User: The target is YybR, a putative bacterial HTH-type transcriptional regulator.

Target sequence: MNKDNYCPLNYTMNLIGTKWKPLILFHLLDGPLRSGLLQKKITGISNKMFTQTVRELEKDGLISRKVFAVVPPKVEYKLSLRGISLEGVLRSMDEWGLQDNQTEKKVH

Starting antibody Fv, numbered sequentially along each chain: VH: QITLKESGPTLVKPTQTLTLTCTFSGFPRYTDSMRISWIRQPPGKALEWLASIIGDDEKRYNPSLKSRLTVTKDTSKNQVVLTMTNMDPVDTATYYCARVKFNGARYWGQGTLVTVSS VL: DIQMTQSPSSLSTSVGDRVTITCRASQDISDYLAWYQQKPGKAPKLLIYDASNLASGVASRFSGSGSGTDFTFTISSLQPEDVATYFCQQLWDDPLTFGQGTKLEIK

The two are predicted to dock like this:
Amino acid sequence: MNKDNYCPLNYTMNLIGTKWKPLILFHLLDGPLRSGLLQKKITGISNKMFTQTVRELEKDGLISRKVFAVVPPKVEYKLSLRGISLEGVLRSMDEWGLQDNQTEKKVH
Amino acid sequence: QITLKESGPTLVKPTQTLTLTCTFSGFPRYTDSMRISWIRQPPGKALEWLASIIGDDEKRYNPSLKSRLTVTKDTSKNQVVLTMTNMDPVDTATYYCARVKFNGARYWGQGTLVTVSS
Amino acid sequence: DIQMTQSPSSLSTSVGDRVTITCRASQDISDYLAWYQQKPGKAPKLLIYDASNLASGVASRFSGSGSGTDFTFTISSLQPEDVATYFCQQLWDDPLTFGQGTKLEIK
């Protein structure tokens, strides 16, 4: 992308612009989580979509994946430094949603 | 904002069971992902990780102490409880609860000194 | 268990000096390393997580580097308030072991 003609929001949406990516990243803000527990926190995500989404986030360097050397194998995800840099963005999205949902309930 | 406070007895006799409570306030909306660790420090010595609880479901214990440790969470009271059986004078230490953020113990309680003596 | 060997065990130096403390893991722990500061009678304070990430609110004179087995913690210019004991901790595998600590004093 050429610096002179680039849209920073479009860049951001290309990295995290699905329903599932910000949700997964948000729930990792408190530290590493086992894959099963992380998936459980995302209401409505299918196993296939979860697996695809974490794979994409890992490919983009937003999360890292750890396989425990135990039997049976366990998988854990944590935010990378790049993923951590999104904390402010993710918390702002959450805060806006909380406030807007409360306003909508009062109107309706 | 999160704060943590350890409570429980400060003096126990050898062979007794220690029960410590970590009470957290400034309760975050997403406590089912919250990771709480119990860590102790004998006077003048290194820190030792005892146990962690992640959300309501995942518990991890220091293998050298696993037979003596139980960690539980009571979300209705914003508490995590550590139980350690068969206390011995070598278990005299300051006991901390701490909350993990990212990959480090970011928030610590003030600690409570537990002395084990006859 | 992963052993964390921290050196030196104690260090005495002057205000303004560069301080370097090392931590070596007995096996590869990637970047799963934290550094803590502890003052007498106080709980530890997280300074560095994931080997090199400065925790929120921590002064920029503190830094960390390394991955795998060899890790370094640096204070670029020692201040009087930095007198404390410093610990590393690996978070790669249970038990989540700490180094023995480095006691830092001012001459």

Expert: All structures and binding effects here are computer predictions, not measurements.

User: With VH Arg35Gly/Arg60Lys, is binding tightened or loosened?

Expert: VH Arg35 grazes target Pro32, and VH Arg60 forms a salt bridge with target Glu76. Predicted binding is greatly loosened. No reliable complex emerges, so contacts cannot show which substitution matters.

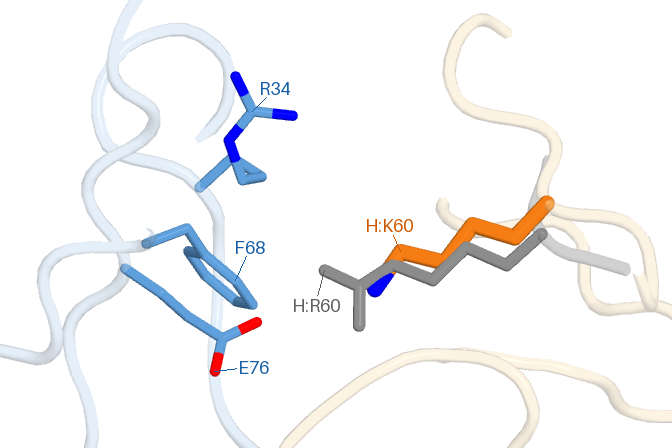
VH Arg60Lys with target Arg34, Phe68 and Glu76; old side chains are gray, new ones orange and target residues blue. These views use one predicted model apiece and draw its polar contacts as dashes; the discussion ignores those that don't recur across predictions.

User: What happens to binding with VH Ser33Gly/Arg99His/Asn103Glu?

Expert: VH Ser33 hydrogen-bonds to target Asp30 and touches Lys41, VH Arg99 salt-bridges that aspartate, and VH Asn103 rests against target Pro32. Binding probably deteriorates. The new residues make faint contact at most, and VH Phe102 loses target Leu79. Depriving target Asp30 of polar partners may contribute.

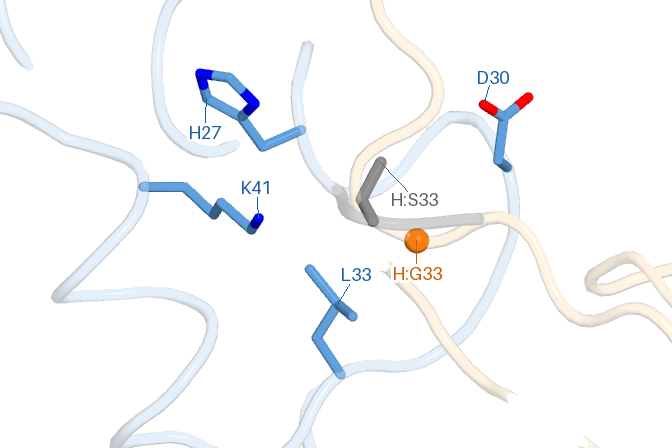
VH Ser33Gly with target His27, Asp30, Leu33 and Lys41.

User: Does VH Arg60Tyr with VL Asn53Asp/Trp92Phe improve binding?

Expert: VH Arg60 pairs with target Glu76, VL Asn53 brushes target Leu81 and Ile84, and VL Trp92 holds target Lys66 by packing and a backbone hydrogen bond. Predicted binding becomes much worse. The mutant has no dependable placement, leaving the cause open.

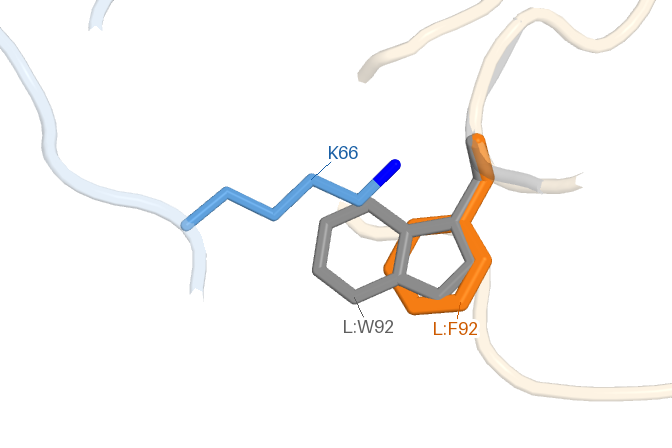
VL Trp92Phe, overlaid on the earlier pose, with target Lys66.

User: Is binding gained or reduced with VH Arg60Gln alone?

Expert: This replaces the partner of target Glu76. Predicted binding is about unchanged. Glutamine makes no lasting contact, which suggests the salt bridge is dispensable. The starting design remains the running best.

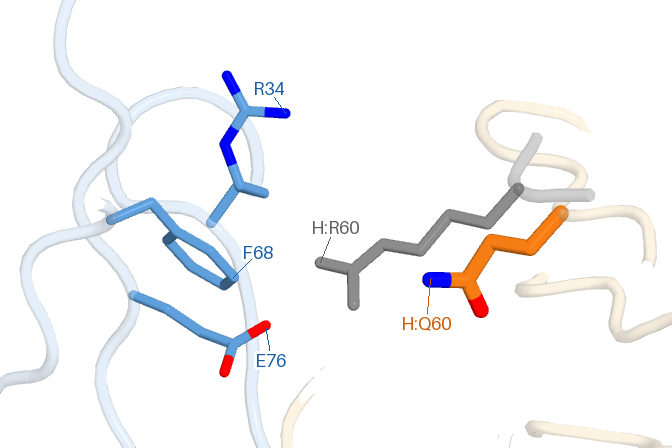
VH Arg60Gln with target Arg34, Phe68 and Glu76.

User: Does VH Tyr30Arg/Phe102Ile leave binding intact?

Expert: VH Tyr30 lies against target Phe26. VH Phe102 nestles among target Leu29, Leu79 and Ile84, bonding backbone to backbone with Leu29. Predicted binding is severely impaired. No clear arrangement forms, perhaps because both aromatic rings leave hydrophobic surfaces.

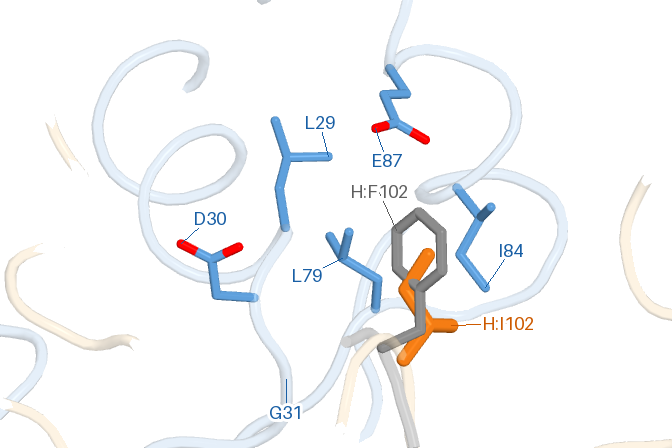
VH Phe102Ile with target Leu29, Leu79 and Ile84.

User: Predict how VH Val100Tyr with VL Asp31Tyr shifts affinity.

Expert: VH Val100 skims target Asp30, and VL Asp31 salt-bridges target Lys78. Affinity likely stays level, and the mutant is not kept. Both tyrosines touch only lightly. New contacts elsewhere, with target Asp30 and Leu37, may offset the lost bridge.

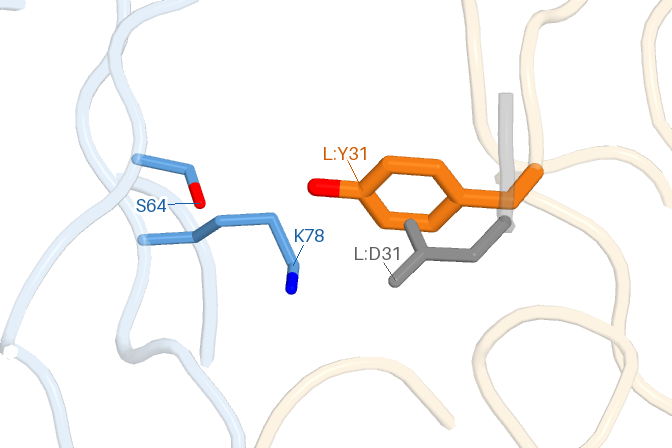
VL Asp31Tyr with target Ser64 and Lys78.

User: Does VH Tyr30Leu/Val100Ile/Lys101Leu tighten or loosen binding?

Expert: VH Tyr30 meets target Phe26, VH Val100 grazes target Asp30, and VH Lys101 salt-bridges target Glu87 near the like-charged Arg91. Modelled binding loosens. VH Leu30 loses steady contact, VH Ile100 stays marginal and VH Leu101 leans on target Asp30. The Glu87 bridge disappears, as does one from VH Arg29 to target Asp94, so lost charge pairing may contribute.

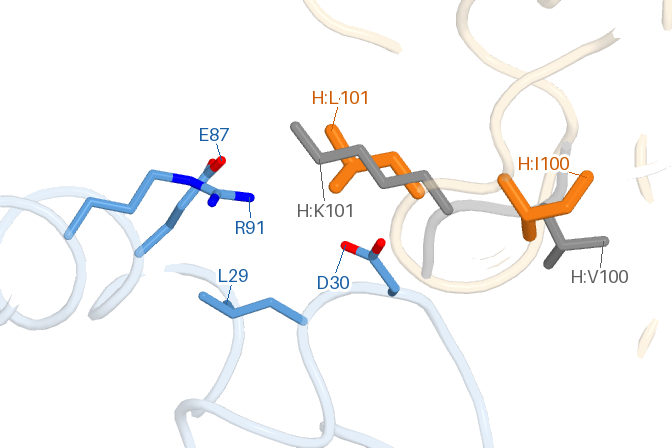
VH Val100Ile/Lys101Leu with target Leu29, Asp30, Glu87 and Arg91.

User: What happens when the binder carries VH Phe102Tyr/Asn103Tyr and VL Asp31Ser?

Expert: VH Phe102 covers the hydrophobic patch around target Leu79, VH Asn103 touches target Pro32, and VL Asp31 pairs with target Lys78. Binding probably deteriorates sharply. Without a trustworthy structure, no single substitution can be blamed.

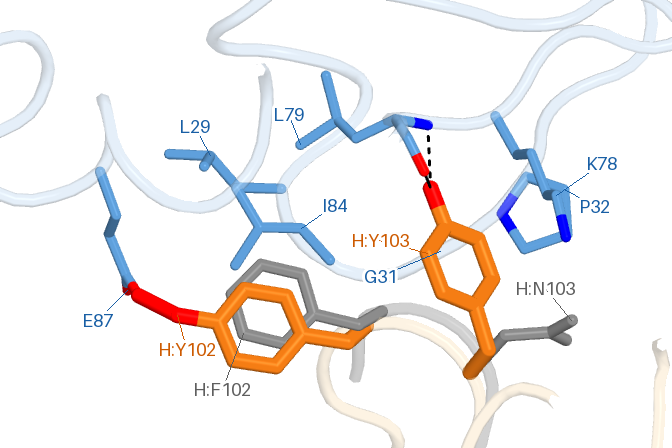
VH Phe102Tyr/Asn103Tyr with target Pro32, Lys78, Leu79 and Glu87.

User: Does VH Arg35Gln/Asn103His improve binding?

Expert: Both old residues touch target Pro32, the arginine only faintly. Predicted binding improves, making this the running best. VH His103 contacts target Pro32, Lys78 and Leu79, hydrogen-bonding to the Leu79 backbone. VH Gln35 brushes target Asp30 and Pro32, and VH Ser33 gains a hydrogen bond to target His27. Either the broader histidine or the smaller, neutral glutamine could be responsible.

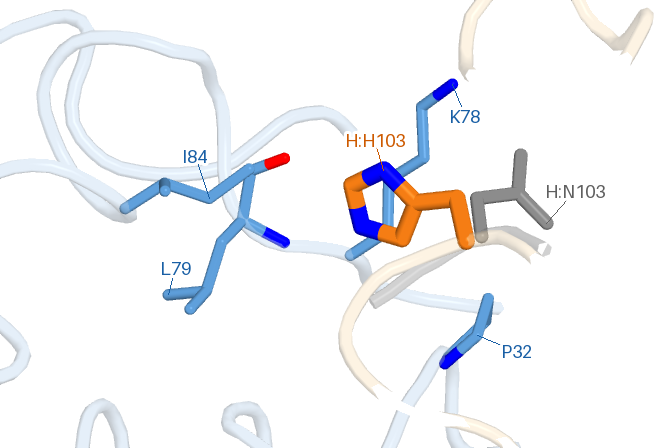
VH Asn103His with target Pro32, Lys78, Leu79 and Ile84.

User: Is binding gained or reduced with VH Asp32Ser/Glu58Ser and VL Asp50Asn?

Expert: The VH Asp32 backbone bonds to target Lys41, VH Glu58 rests on target Leu37, and VL Asp50 salt-bridges target Lys78. Predicted binding is greatly reduced, with no settled complex. Removing three acids may weaken attraction to the target's basic residues.

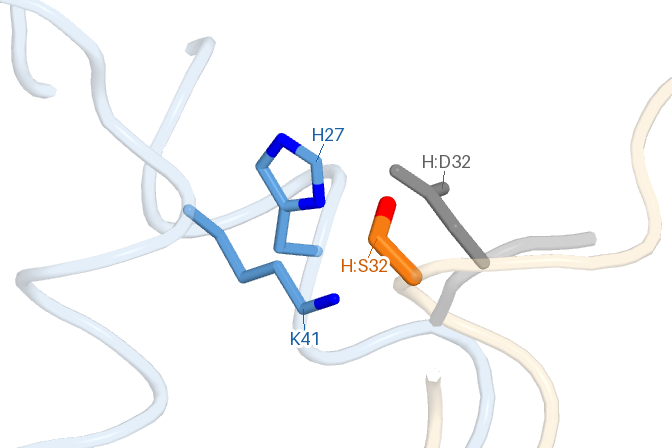
VH Asp32Ser, overlaid on the earlier pose, with target His27 and Lys41.

User: Does VH Arg99Asp/Phe102Arg leave binding intact?

Expert: VH Arg99 pairs with target Asp30, while VH Phe102 touches the hydrophobic patch and now target Glu87. Binding is expected to suffer badly. The geometry is uncertain, but an acid facing an acid and a charge among nonpolar side chains are both plausible costs.

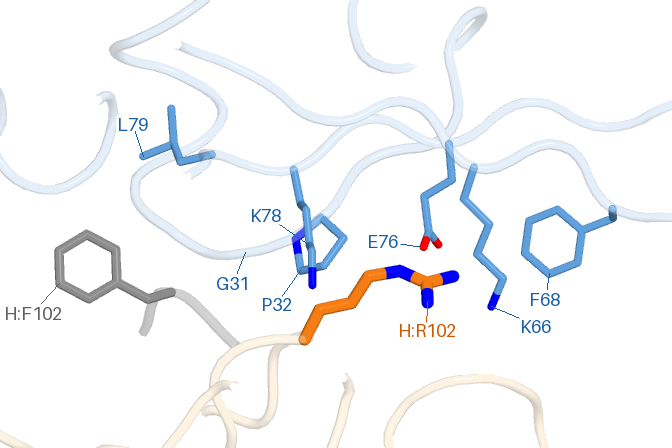
VH Phe102Arg, overlaid on the earlier pose, with target Pro32, Glu76, Lys78 and Leu79.

User: Which way does VH Ser33Tyr/Phe102Lys shift affinity?

Expert: VH Ser33 hydrogen-bonds to target His27, and VH Phe102 occupies the same patch. Affinity likely drops steeply, and no convincing complex appears. Tyrosine might crowd the serine's site, while burying lysine's charge would be costly.

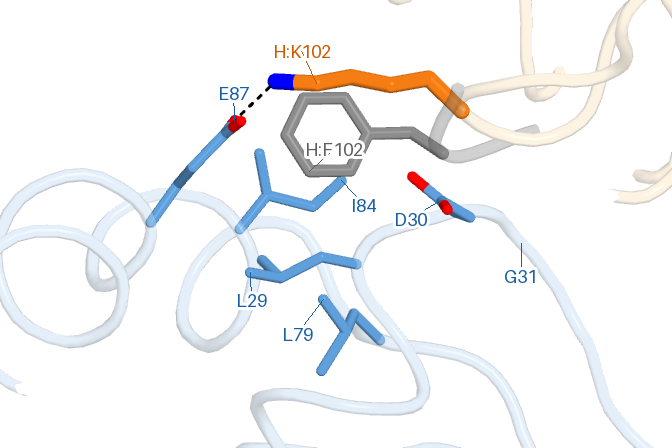
VH Phe102Lys with target Leu29, Leu79, Ile84 and Glu87.

User: With VH His103Asn and VL Asp94Glu, is binding tightened or loosened?

Expert: VH His103 spans target Pro32, Lys78 and Leu79; VL Asp94 has no regular partner. Predicted binding holds about level, so the running best stays. VH Asn103 retains only target Pro32, and VL Glu94 remains unengaged. This hints that VH Gln35 matters more to the earlier gain than the histidine does.

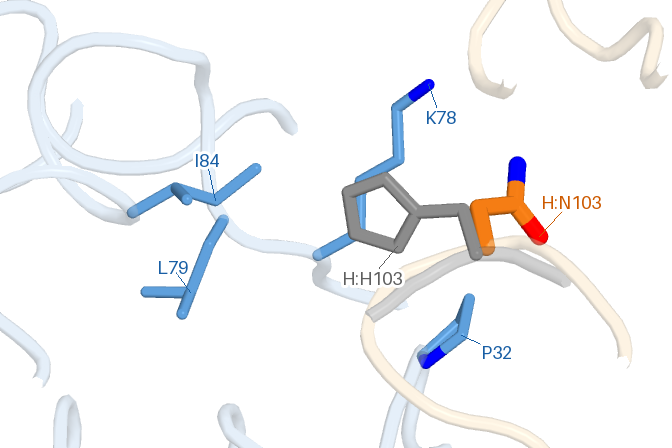
VH His103Asn with target Pro32, Lys78, Leu79 and Ile84.

User: What happens to binding with VH Lys101Ala?

Expert: The lysine salt-bridges target Glu87. Binding probably deteriorates. Alanine merely grazes target Leu29, and VH Phe102 loses its packing against target Leu29 and Leu79. The lysine seems both to supply a charge pair and to steady its neighbor.

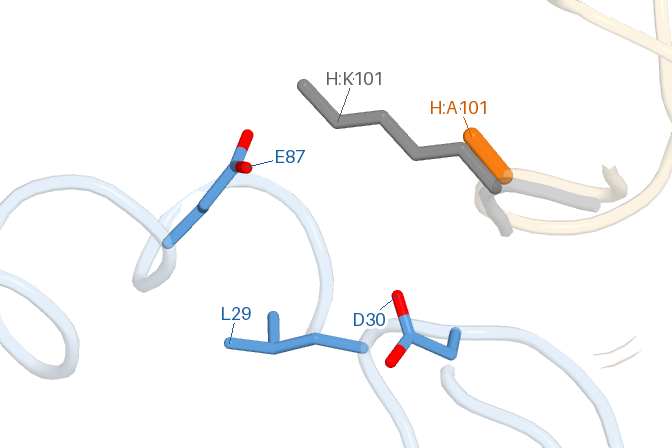
VH Lys101Ala with target Leu29, Asp30 and Glu87.

User: Does VH Ala105Tyr improve binding?

Expert: This CDR-H3 alanine has no persistent target contact. Predicted binding improves, and the mutant becomes the running best. Tyrosine has no persistent contact either, so the contacts do not explain the gain.

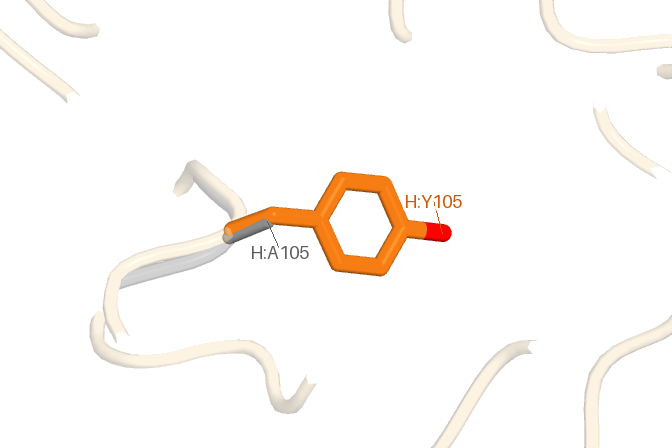
VH Ala105Tyr, with no target residue near enough to draw.

User: Is binding gained or reduced with VH Glu58Asp/Phe102Trp and VL Asp50Arg?

Expert: VH Glu58 skims target Arg34 and Leu37, VH Phe102 fills the hydrophobic patch, and VL Asp50 pairs with target Lys78. Predicted binding is heavily reduced, without a reliable structure. Arginine may repel that lysine, and tryptophan may be too bulky.

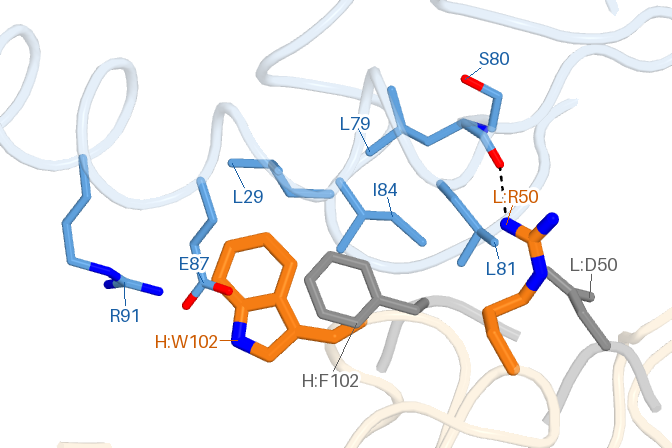
VH Phe102Trp and VL Asp50Arg with target Leu29, Leu79, Leu81 and Ile84.

User: Does VH Pro28Arg/Phe102Tyr/Arg106Gly leave binding intact?

Expert: VH Pro28 brushes target Arg91, VH Phe102 contacts target Leu29, Leu79, Ile84 and Glu87, and VH Arg106 has no steady partner. Predicted binding improves, giving a new running best.

VH Arg28 salt-bridges target Asp30, despite lying near target Arg91. VH Tyr102 gives up the leucines but keeps target Ile84 and Glu87, hydrogen-bonding to the latter. VH Gly106 stays unengaged. The new polar contacts plausibly help, though no substitution is isolated.

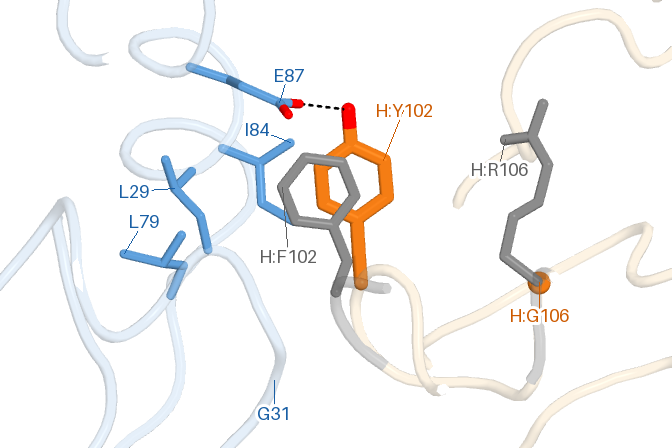
VH Phe102Tyr/Arg106Gly with target Leu29, Leu79, Ile84 and Glu87.

User: Which design is best overall?

Expert: The one carrying VH Pro28Arg/Arg35Gln/Phe102Tyr/Asn103His/Ala105Tyr/Arg106Gly, with VL unchanged. It is predicted to bind far better than the start.

Final sequence: VH: QITLKESGPTLVKPTQTLTLTCTFSGFRRYTDSMQISWIRQPPGKALEWLASIIGDDEKRYNPSLKSRLTVTKDTSKNQVVLTMTNMDPVDTATYYCARVKYHGYGYWGQGTLVTVSS VL: DIQMTQSPSSLSTSVGDRVTITCRASQDISDYLAWYQQKPGKAPKLLIYDASNLASGVASRFSGSGSGTDFTFTISSLQPEDVATYFCQQLWDDPLTFGQGTKLEIK

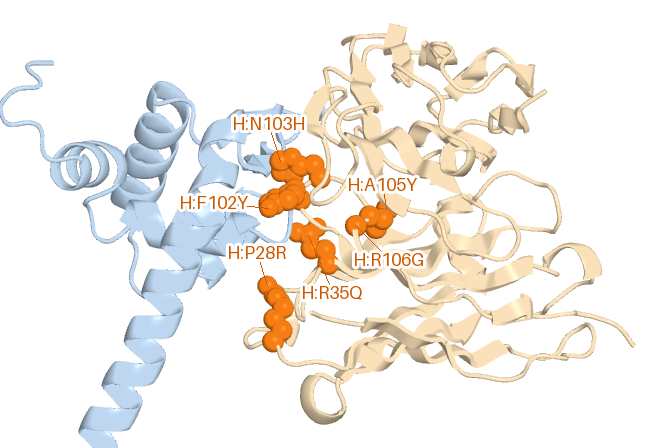
The final complex, with the target pale blue, the binder pale orange and substituted side chains as orange spheres.

User: What does this target want from a binder?

Expert: The predictions favor basic and hydrogen-bonding side chains facing the target's acids. VH Arg28, Ser33 and Arg99 surround target Asp30, and VH Arg29 meets target Asp94 and Glu95. VH Lys101 against target Glu87 has the most direct support, whereas the VH Arg60 bridge appears optional.

They also favor phenylalanine or tyrosine at VH 102 beside target Ile84, and glutamine at VH 35, which finally hydrogen-bonds to the backbone of target Gly31 and Pro32. VH 103 appears to accept histidine or asparagine, and VH Tyr105 helps for unexplained reasons. The best design keeps aromatics on target Phe26 (VH Tyr30) and Lys66 (VL Tyr32 and Trp92), plus VL Asp50 opposite target Lys78.

The predictions discourage removing the charge at VH 101. Less certainly, since these come only in combinations, they disfavor charged residues at VH 102 and replacing VH Tyr30, VH Arg99 or VL Asp50.